User: How does this 83-residue minibinder sit on its target, a putative nickel-responsive regulator from Paenibacillus?

Target, possibly one domain of the protein: MNEKETLVRFGISMPQSLIEQFDALIVDQGYDNRSEAVRDLVRRALLAPAHIVSEQLAAGTIVMVYDHHVSDLPIVLTDLQHDYHQEINSTLHIHLNHHQCLEVIVVRGVVRRLRELQQRIQVLKGVAYAELSVTHVDGQDQTASKHTGGHEHAHAGSPHTHDHRHEHDGSGSPKHDHRHDDGASDDSRQ

Starting design: MKTVKEVAREVARRLFPNVDDFNIDYFADLAKMLAERKGPNVTPQDIAEALEHIKQIYGPTMGAKDMTLEELRRLAEEKMRRQ

This is the structural model for those sequences.
Amino acid sequence: MNEKETLVRFGISMPQSLIEQFDALIVDQGYDNRSEAVRDLVRRALLAPAHIVSEQLAAGTIVMVYDHHVSDLPIVLTDLQHDYHQEINSTLHIHLNHHQCLEVIVVRGVVRRLRELQQRIQVLKGVAYAELSVTHVDGQDQTASKHTGGHEHAHAGSPHTHDHRHEHDGSGSPKHDHRHDDGASDDSRQ
Amino acid sequence: MKTVKEVAREVARRLFPNVDDFNIDYFADLAKMLAERKGPNVTPQDIAEALEHIKQIYGPTMGAKDMTLEELRRLAEEKMRRQ
């Protein structure tokens, strides 16, 4: 759809203590009003891996913390990364201390496969934390964040890490929705 | 006679020349564990395959040299023979 976006109004009820905490968060994070904050929350939630259509191509990271002294955990992780070689562009290993490693795995692939990898890592004994963050989805409009947020544009040119064969599908994305076209927002309900 | 880990460490140092000793030791331990999964008689080929695996995962971010599996095998063989 390439029509201009229409703003829709709706009401929300919340427990008093929850809305008080939300209002404090709004001030702390520098939002002008509840509507602006809610729109940002919705946009972030829609980028959550569980809400992205499973067969879409996406790029992002899996960030994990683990204890490398747990039994065969390093071997299991190595085998998993080999099994997902096509989706893994690169992995950075950082020792946090004698018992904990941080790894950042840069991924690109079908979202279903990326979620599968994250879930297989998360359940391993010795993994304290594993989070998949999707930062780009092919064919999806990401201009919702017009505040010059950081943009991820890393190009690891490793010759074996990724396959270019899928990159040129052309297009047609439904995109550039203009729900954000009003700087003042519709905060008339303020 | 050098242990599997000692050989793996020496080869890992050549493969990752700019990586600190702490991470080299981690790679040596990982390579030893991978190589030993193939059986009790660890060969230079087993060590080379383990380090090739490690290179594929960590090489792009941690500065691995572009060494072939055969080069890794020859280096492992050389280091095993020192004893």
């Amino acid at each position: 759809m390439n029509e201009k976006e229409t703003l829709v109004r709706f009401g929300i009820s919340m427990p008093q203590s929850l809305i008080e905490q939300f209002d404090a968060l709004i001030v702390d994070q520098g939002y002008d009003n509840r509507s602006e904050a809610v729109r940002d929350l919705v946009r972030r939630a829609l980028l959550a891996p569980a809400h992205i259509v499973s067969e879409q191509l996406a790029a992002g990271t899996i960030v994990m913390v683990y204890d490398h002294h747990v039994s065969d955990l390093p071997i299991v992780l190595t085998d998993l990364q080999h099994d997902y070689h096509q989706e893994i562009n690169s992995t950075l290993h950082i020792h946090l201390n004698h018992h904990q490693c941080l790894e950042v795995i840069v991924v690109r692939g079908v979202v279903r496969r990326l979620r599968e990898l994250q879930q297989r890592i998360q359940v391993l004994k010795g993994v304290a934390y594993a989070e998949l963050s999707v930062t780009h989805v092919d064919g999806q409009d990401q201009t919702a964040s017009k505040h010059t947020g950081g943009h991820e544009h890393a190009h690891a040119g490793s010759p074996h890490t990724h396959d270019h064969r899928h990159e040129h599908d052309g297009s047609g994305s439904p995109k550039h929705d203009h729900r954000h076209d009003d700087g003042a927002s519709d905060d008339s309900r303020q | 006679m050098k242990t599997v880990k000692e050989v793996a460490r020496e080869v890992a140092r050549r493969l990752f020349p700019n990586v600190d000793d702490f991470n080299i030791d981690y790679f040596a331990d990982l390579a030893k564990m991978l190589a030993e999964r193939k059986g009790p008689n660890v060969t230079p080929q087993d060590i080379a395959e383990a380090l090739e695996h490690i290179k594929q995962i960590y090489g792009p971010t941690m500065g691995a040299k572009d060494m072939t599996l055969e080069e890794l095998r020859r280096l492992a063989e050389e280091k095993m023979r020192r004893q």

Advisor: The complexes described here are modeled, and the binding outcomes are predicted from them, not measured. The binder uses its second and third helices to cover a target helix and the strands beside it.

On binder helix 2, Leu30, Met33, Leu34 and Arg37 gather around target Ile75, and Arg37 forms a salt bridge with target Asp79. Binder Phe22 rests on target His95, while Tyr26 hydrogen-bonds to target Tyr66 and lies against His68 and His93.

On helix 3, His53 meets target His82, and Ile57 sits among target Thr78, Gln81 and Thr91. Binder Tyr58 hydrogen-bonds to target Glu103, and Thr61 to the backbone of target Thr91.

User: What happens in the first trial, Y26F/R37L/I57Q?

Advisor: Predicted affinity is lower, so the starting design remains the running best. The variant has no reliable pose, leaving only the old contacts to reason from. Phe26 lacks the hydroxyl that bonds to target Tyr66, Leu37 cannot form the salt bridge with target Asp79, and Gln57 puts a polar amide at a packing position. Any of these could contribute.

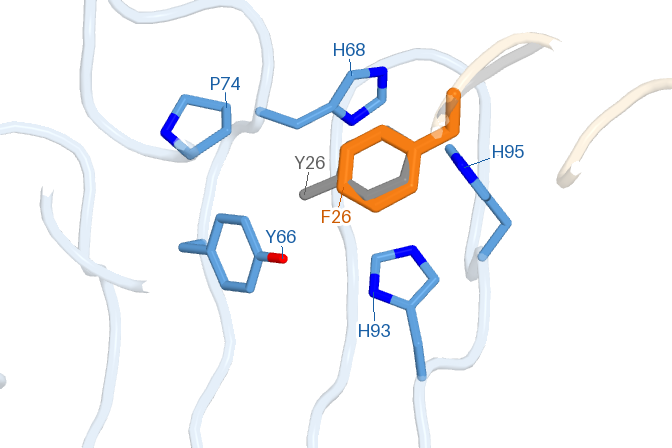
Y26F, laid onto the earlier pose near target Tyr66, His68 and His93, with the old side chain gray, the new one orange and target residues blue. Here and below, any dashes link polar atoms that lie close in one sampled model; the description keeps to bonds found in a majority of the models.

User: What about P60K?

Advisor: It is computed to be favorable and joins the running best. In helix 3, Pro60 only grazes target Ser90, whereas Lys60 packs against it and hydrogen-bonds to the backbone of target Asn89. Lysine's reach may explain the gain, and removing a proline may also steady the helix.

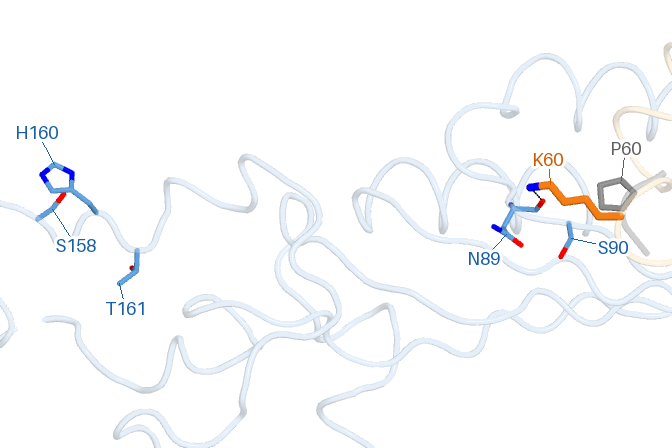
P60K beside target Asn89 and Ser90.

User: And H53I?

Advisor: Predicted affinity is about the same, and His53 stays. In the running best's model, this helix 3 histidine has no consistent target contact, and isoleucine only brushes target Thr78, so little is lost or gained.

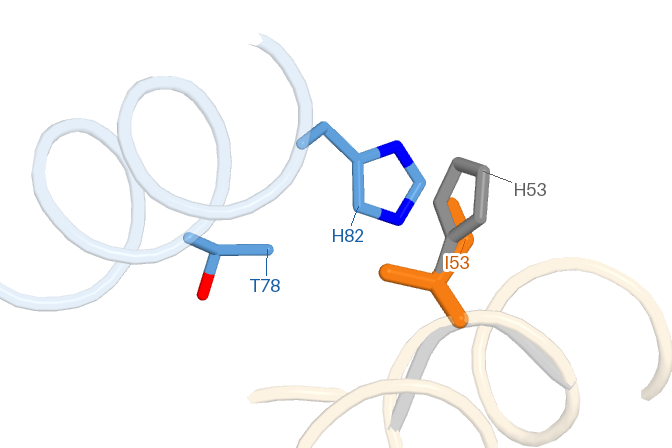
H53I near target Thr78 and His82, with the old binder laid onto the new pose.

User: How does N23D fare?

Advisor: This variant is expected to be a stronger binder and becomes the running best. The contacts do not explain why: either residue at this helix 2 position just skims target His93, Ile94 and His95, and binder Lys60 loses its bond to target Asn89. One possibility is that a negative charge suits the nearby histidines, which can donate hydrogen bonds and sometimes carry a positive charge.

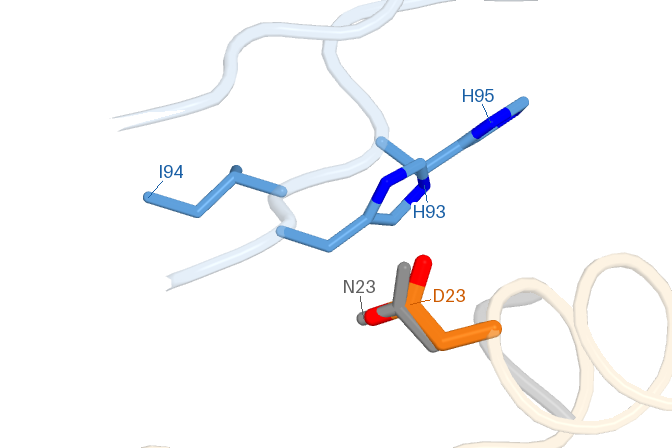
N23D beside target His93, Ile94 and His95.

User: What does F22W/H53N/Y58R do?

Advisor: Predicted affinity is far lower, and the mutations are dropped. The model cannot place this variant with confidence. Arg58 removes the ring that lies against target Thr91, His93 and Glu103; although arginine could pair with glutamate in principle, it may not reproduce that fit. Trp22 also adds bulk where phenylalanine meets target His95, and Asn53 alters a marginal contact with target His82, so no single mutation can be blamed.

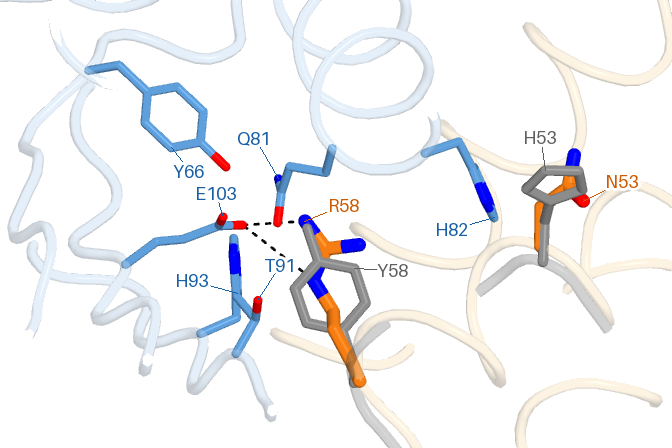
Y58R and H53N with target His82, Thr91, His93 and Glu103.

User: What comes of T61A?

Advisor: The mutation is computed to be favorable and is carried forward. Thr61, in helix 3, lies along target Ser90, Thr91 and Leu92 and hydrogen-bonds to the Thr91 backbone. Alanine keeps only the Leu92 contact, but binder Met62 now reaches that leucine too. A smaller side chain may let the helix settle against the strand, which could be worth more than the lost bond.

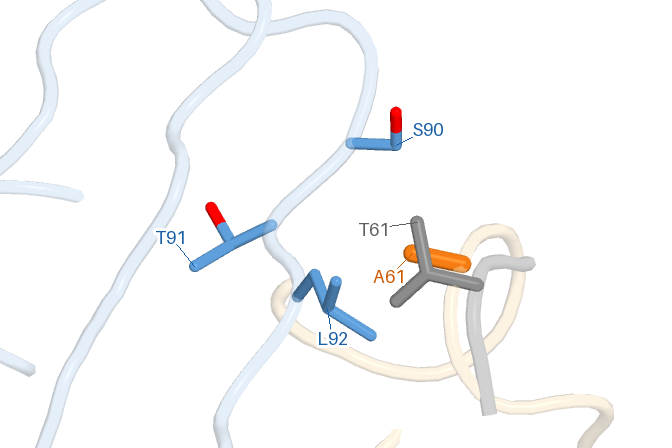
T61A against target Ser90, Thr91 and Leu92.

User: What does H53I do on this background?

Advisor: Again there is no clear change in predicted affinity, and it is not kept. Binder His53 does pack against target His82 here, and isoleucine trades that for a light touch on target Thr78. The histidine pairing therefore seems dispensable.

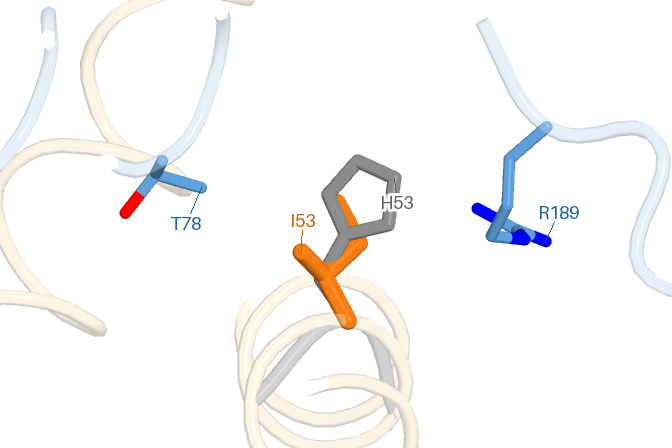
H53I near target Thr78 and Arg189, with the old binder laid onto the new pose.

User: And K32R?

Advisor: It is computed to be neutral, so Lys32 remains. The swap preserves a positive charge on helix 2, and neither side chain makes lasting contact with the target.

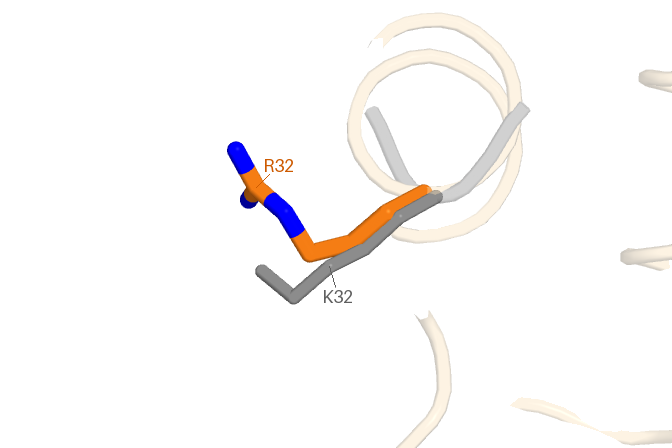
K32R, with no target residue close enough to draw.

User: How about F22G/M33R/H53L?

Advisor: Predicted affinity holds roughly level, and the running best is unchanged. Gly22 gives up most of the packing on target His95. Arg33 loses methionine's contact with target Pro74 but stays on Ile75, adding a salt bridge to target Asp72 and a hydrogen bond to the Ser71 backbone. Leu53 meets target Thr78 as well as His82, and binder Tyr26 picks up target Cys101. Gains and losses may cancel, though this trial cannot separate them.

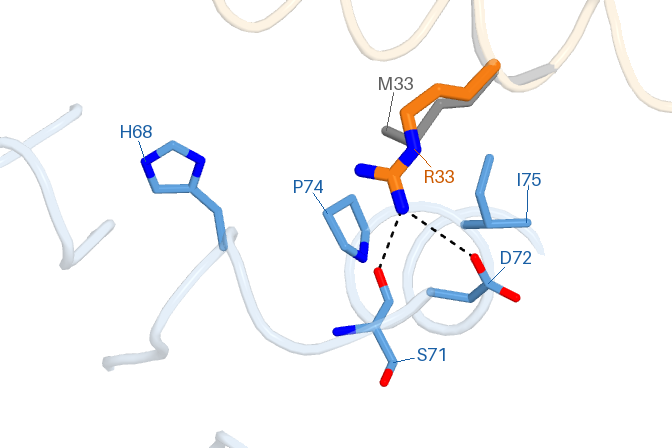
M33R near target Ser71, Asp72 and Ile75, with the old binder laid onto the new pose.

User: What is the effect of A61H?

Advisor: The variant is expected to be a much weaker binder, so Ala61 stays. Both residues contact target Leu92, and the contacts alone do not account for the drop. Together with T61A, it suggests that there is little room between helix 3 and the target strand, and that an imidazole ring fits poorly there.

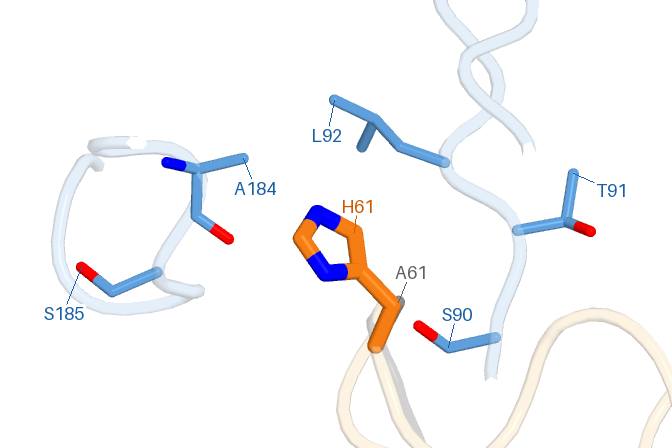
A61H by target Ser90, Thr91 and Leu92, with the old binder laid onto the new pose.

User: And D20N/D23T/A61L?

Advisor: This combination is computed to be strongly unfavorable and is discarded. Binder position 20, in a loop, has no regular target partner either way. Asp23 hydrogen-bonds to the backbone of target His95 in the running best, whereas Thr23 only grazes His93 and His95. Leu61 adds packing on target Ser90 and Thr91, and its backbone bonds to Ser90, so extra contacts at one position do not ensure a better design. Crowding at 61 and loss of the aspartate are both plausible causes, but neither is isolated.

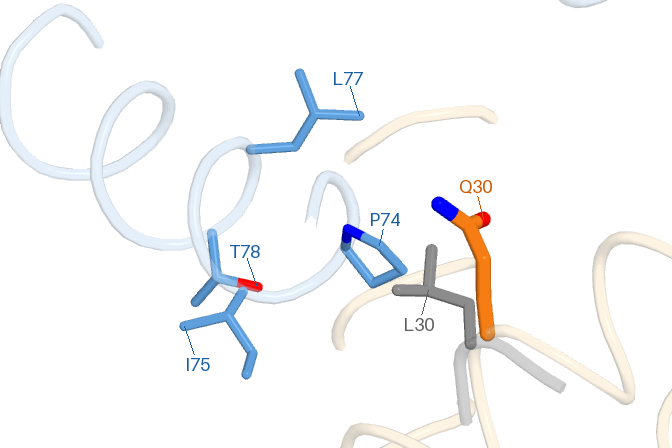
L30Q near target Pro74, Ile75 and Thr78.



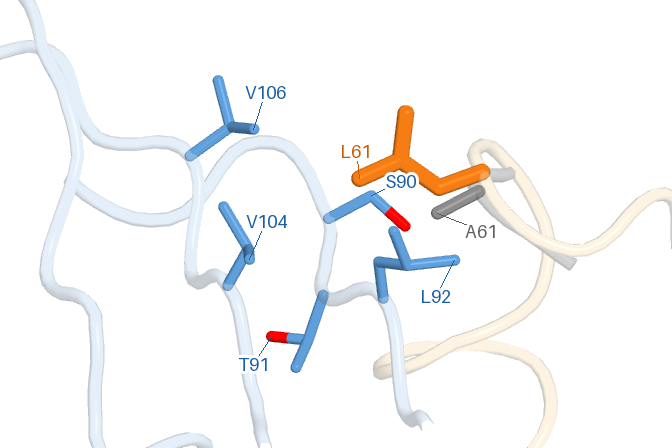
A61L against target Ser90, Thr91 and Leu92.

User: What about L30Q/R37Y/Q56I, which comes just before that trial, on the same running best?

Advisor: Predicted affinity falls sharply, and none of these is kept. No dependable pose emerges, so the explanation is tentative. Gln30 brings a polar group to the position that covers the nonpolar target Pro74 and Ile75, and Tyr37 lacks the charge to pair with target Asp79. Binder Gln56, in helix 3, has no stable contact to lose, though its replacement cannot be cleared either.

User: What happens with M62F?

Advisor: Predicted affinity is much lower, and Met62 is retained. This helix 3 methionine lies against target Leu92 and His93, while phenylalanine keeps only His93. Helix 2 is affected too: Asp23 loses its bond to the target His95 backbone, and Tyr26 leaves target His68 and Pro74 while gaining His95. The rigid ring may shift the binder where a flexible chain can adapt.

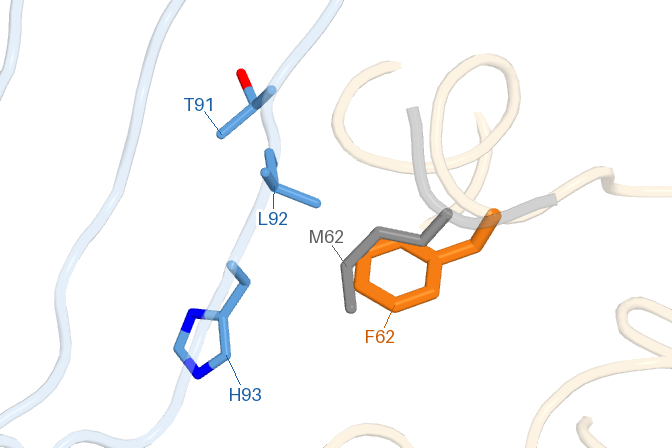
M62F beside target Thr91, Leu92 and His93.

User: How does D21E do?

Advisor: It is expected to be neither a stronger nor a weaker binder, and Asp21 stays. Both acidic side chains sit on helix 2 without engaging the target consistently.

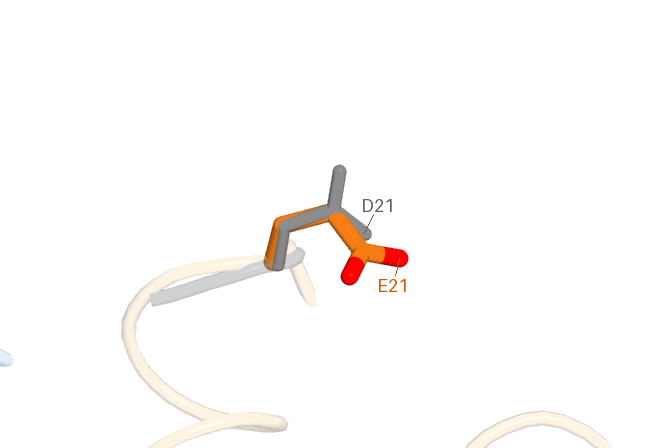
D21E, with no target residue near enough to show.

User: What about A12L/L30I/H53I?

Advisor: Predicted affinity is higher, and all three mutations enter the running best. Position 12, in helix 1, has no steady hold on the target before or after. Ile30 keeps target Pro74 but exchanges Ile75 for Thr78, and Ile53 packs against target His82 as the histidine does.

Elsewhere, binder Phe27 gains target His93, Gln56 hydrogen-bonds to target His82, and the Ile57 backbone bonds to target Ser90. Binder Asp23 loses its bond to the target His95 backbone, and Met33 loses target Pro74. This looks like a subtle reseating of both helices. H53I alone is neutral in earlier trials, which points toward the other mutations or the combination, without settling the credit.

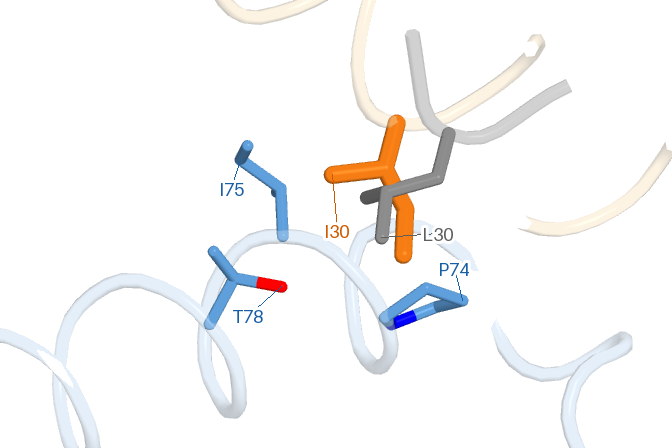
L30I beside target Pro74, Ile75 and Thr78.

User: What does D23N do here?

Advisor: The reversal is computed to be unfavorable, so Asp23 stays. In the running best, the aspartate hydrogen-bonds to target His95. Asparagine only skims target His93 and His95, and binder Phe27 loses its contact with His93. Since the two side chains are nearly the same size, this result and N23D both suggest a preference for the carboxylate.

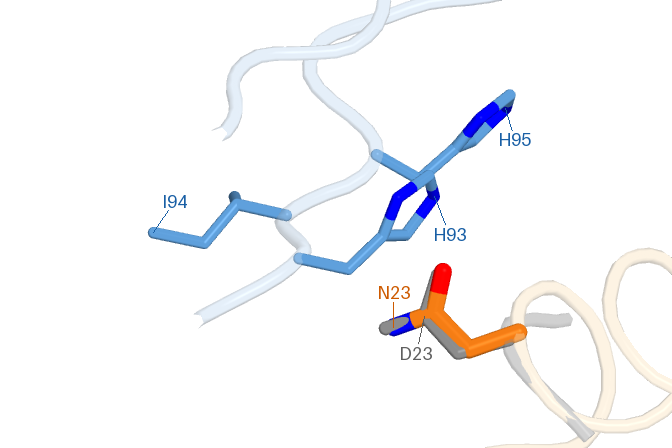
D23N next to target His93, Ile94 and His95.

User: And F22Y?

Advisor: Predicted affinity is essentially unchanged, and Phe22 remains. Tyrosine keeps this helix 2 position on target His95 and adds packing and a hydrogen bond with target His68. The new bond may only repay the cost of taking its partners out of water.

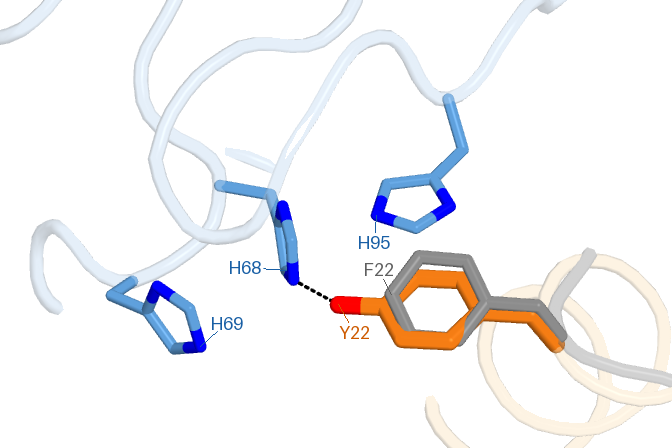
F22Y near target His68, His69 and His95.

User: Which design is best overall, and what does this target want from a binder?

Advisor: The best carries A12L/N23D/L30I/H53I/P60K/T61A. It is expected to be a much stronger binder than the start, and its interface is modeled with confidence.

Final design: MKTVKEVAREVLRRLFPNVDDFDIDYFADIAKMLAERKGPNVTPQDIAEALEIIKQIYGKAMGAKDMTLEELRRLAEEKMRRQ

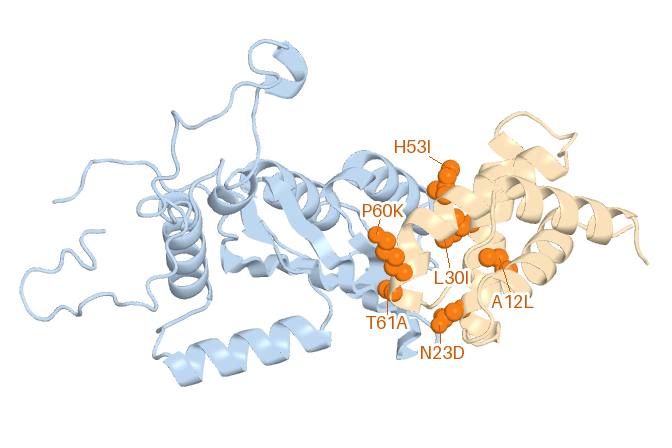
The whole final complex, with the target pale blue, the binder pale orange and side chains that differ from the start as orange spheres.

On helix 2, the predictions favor nonpolar side chains at 30, 33 and 34 over target Pro74, Ile75 and Thr78, and aspartate at 23 beside target His95. The best design also keeps Arg37 paired with target Asp79, Tyr26 bonded to target Tyr66 and, on helix 3, Tyr58 bonded to target Glu103, with Ile57 against target Thr78 and Gln81. Apart from Asp23, the support for these comes from contacts and combined mutations.

Along the target strand from Asn89 to His93, single mutations give clearer guidance: the predictions favor lysine over proline at binder position 60, a small alanine at 61 and flexible methionine at 62. Binder positions 22 and 53 tolerate some variety, and conservative swaps at 21 and 32 matter little. The predictions argue against bulk at 61, a phenyl ring at 62, and combinations that strip away the tyrosine bonds or the salt bridge or make the nonpolar contacts polar.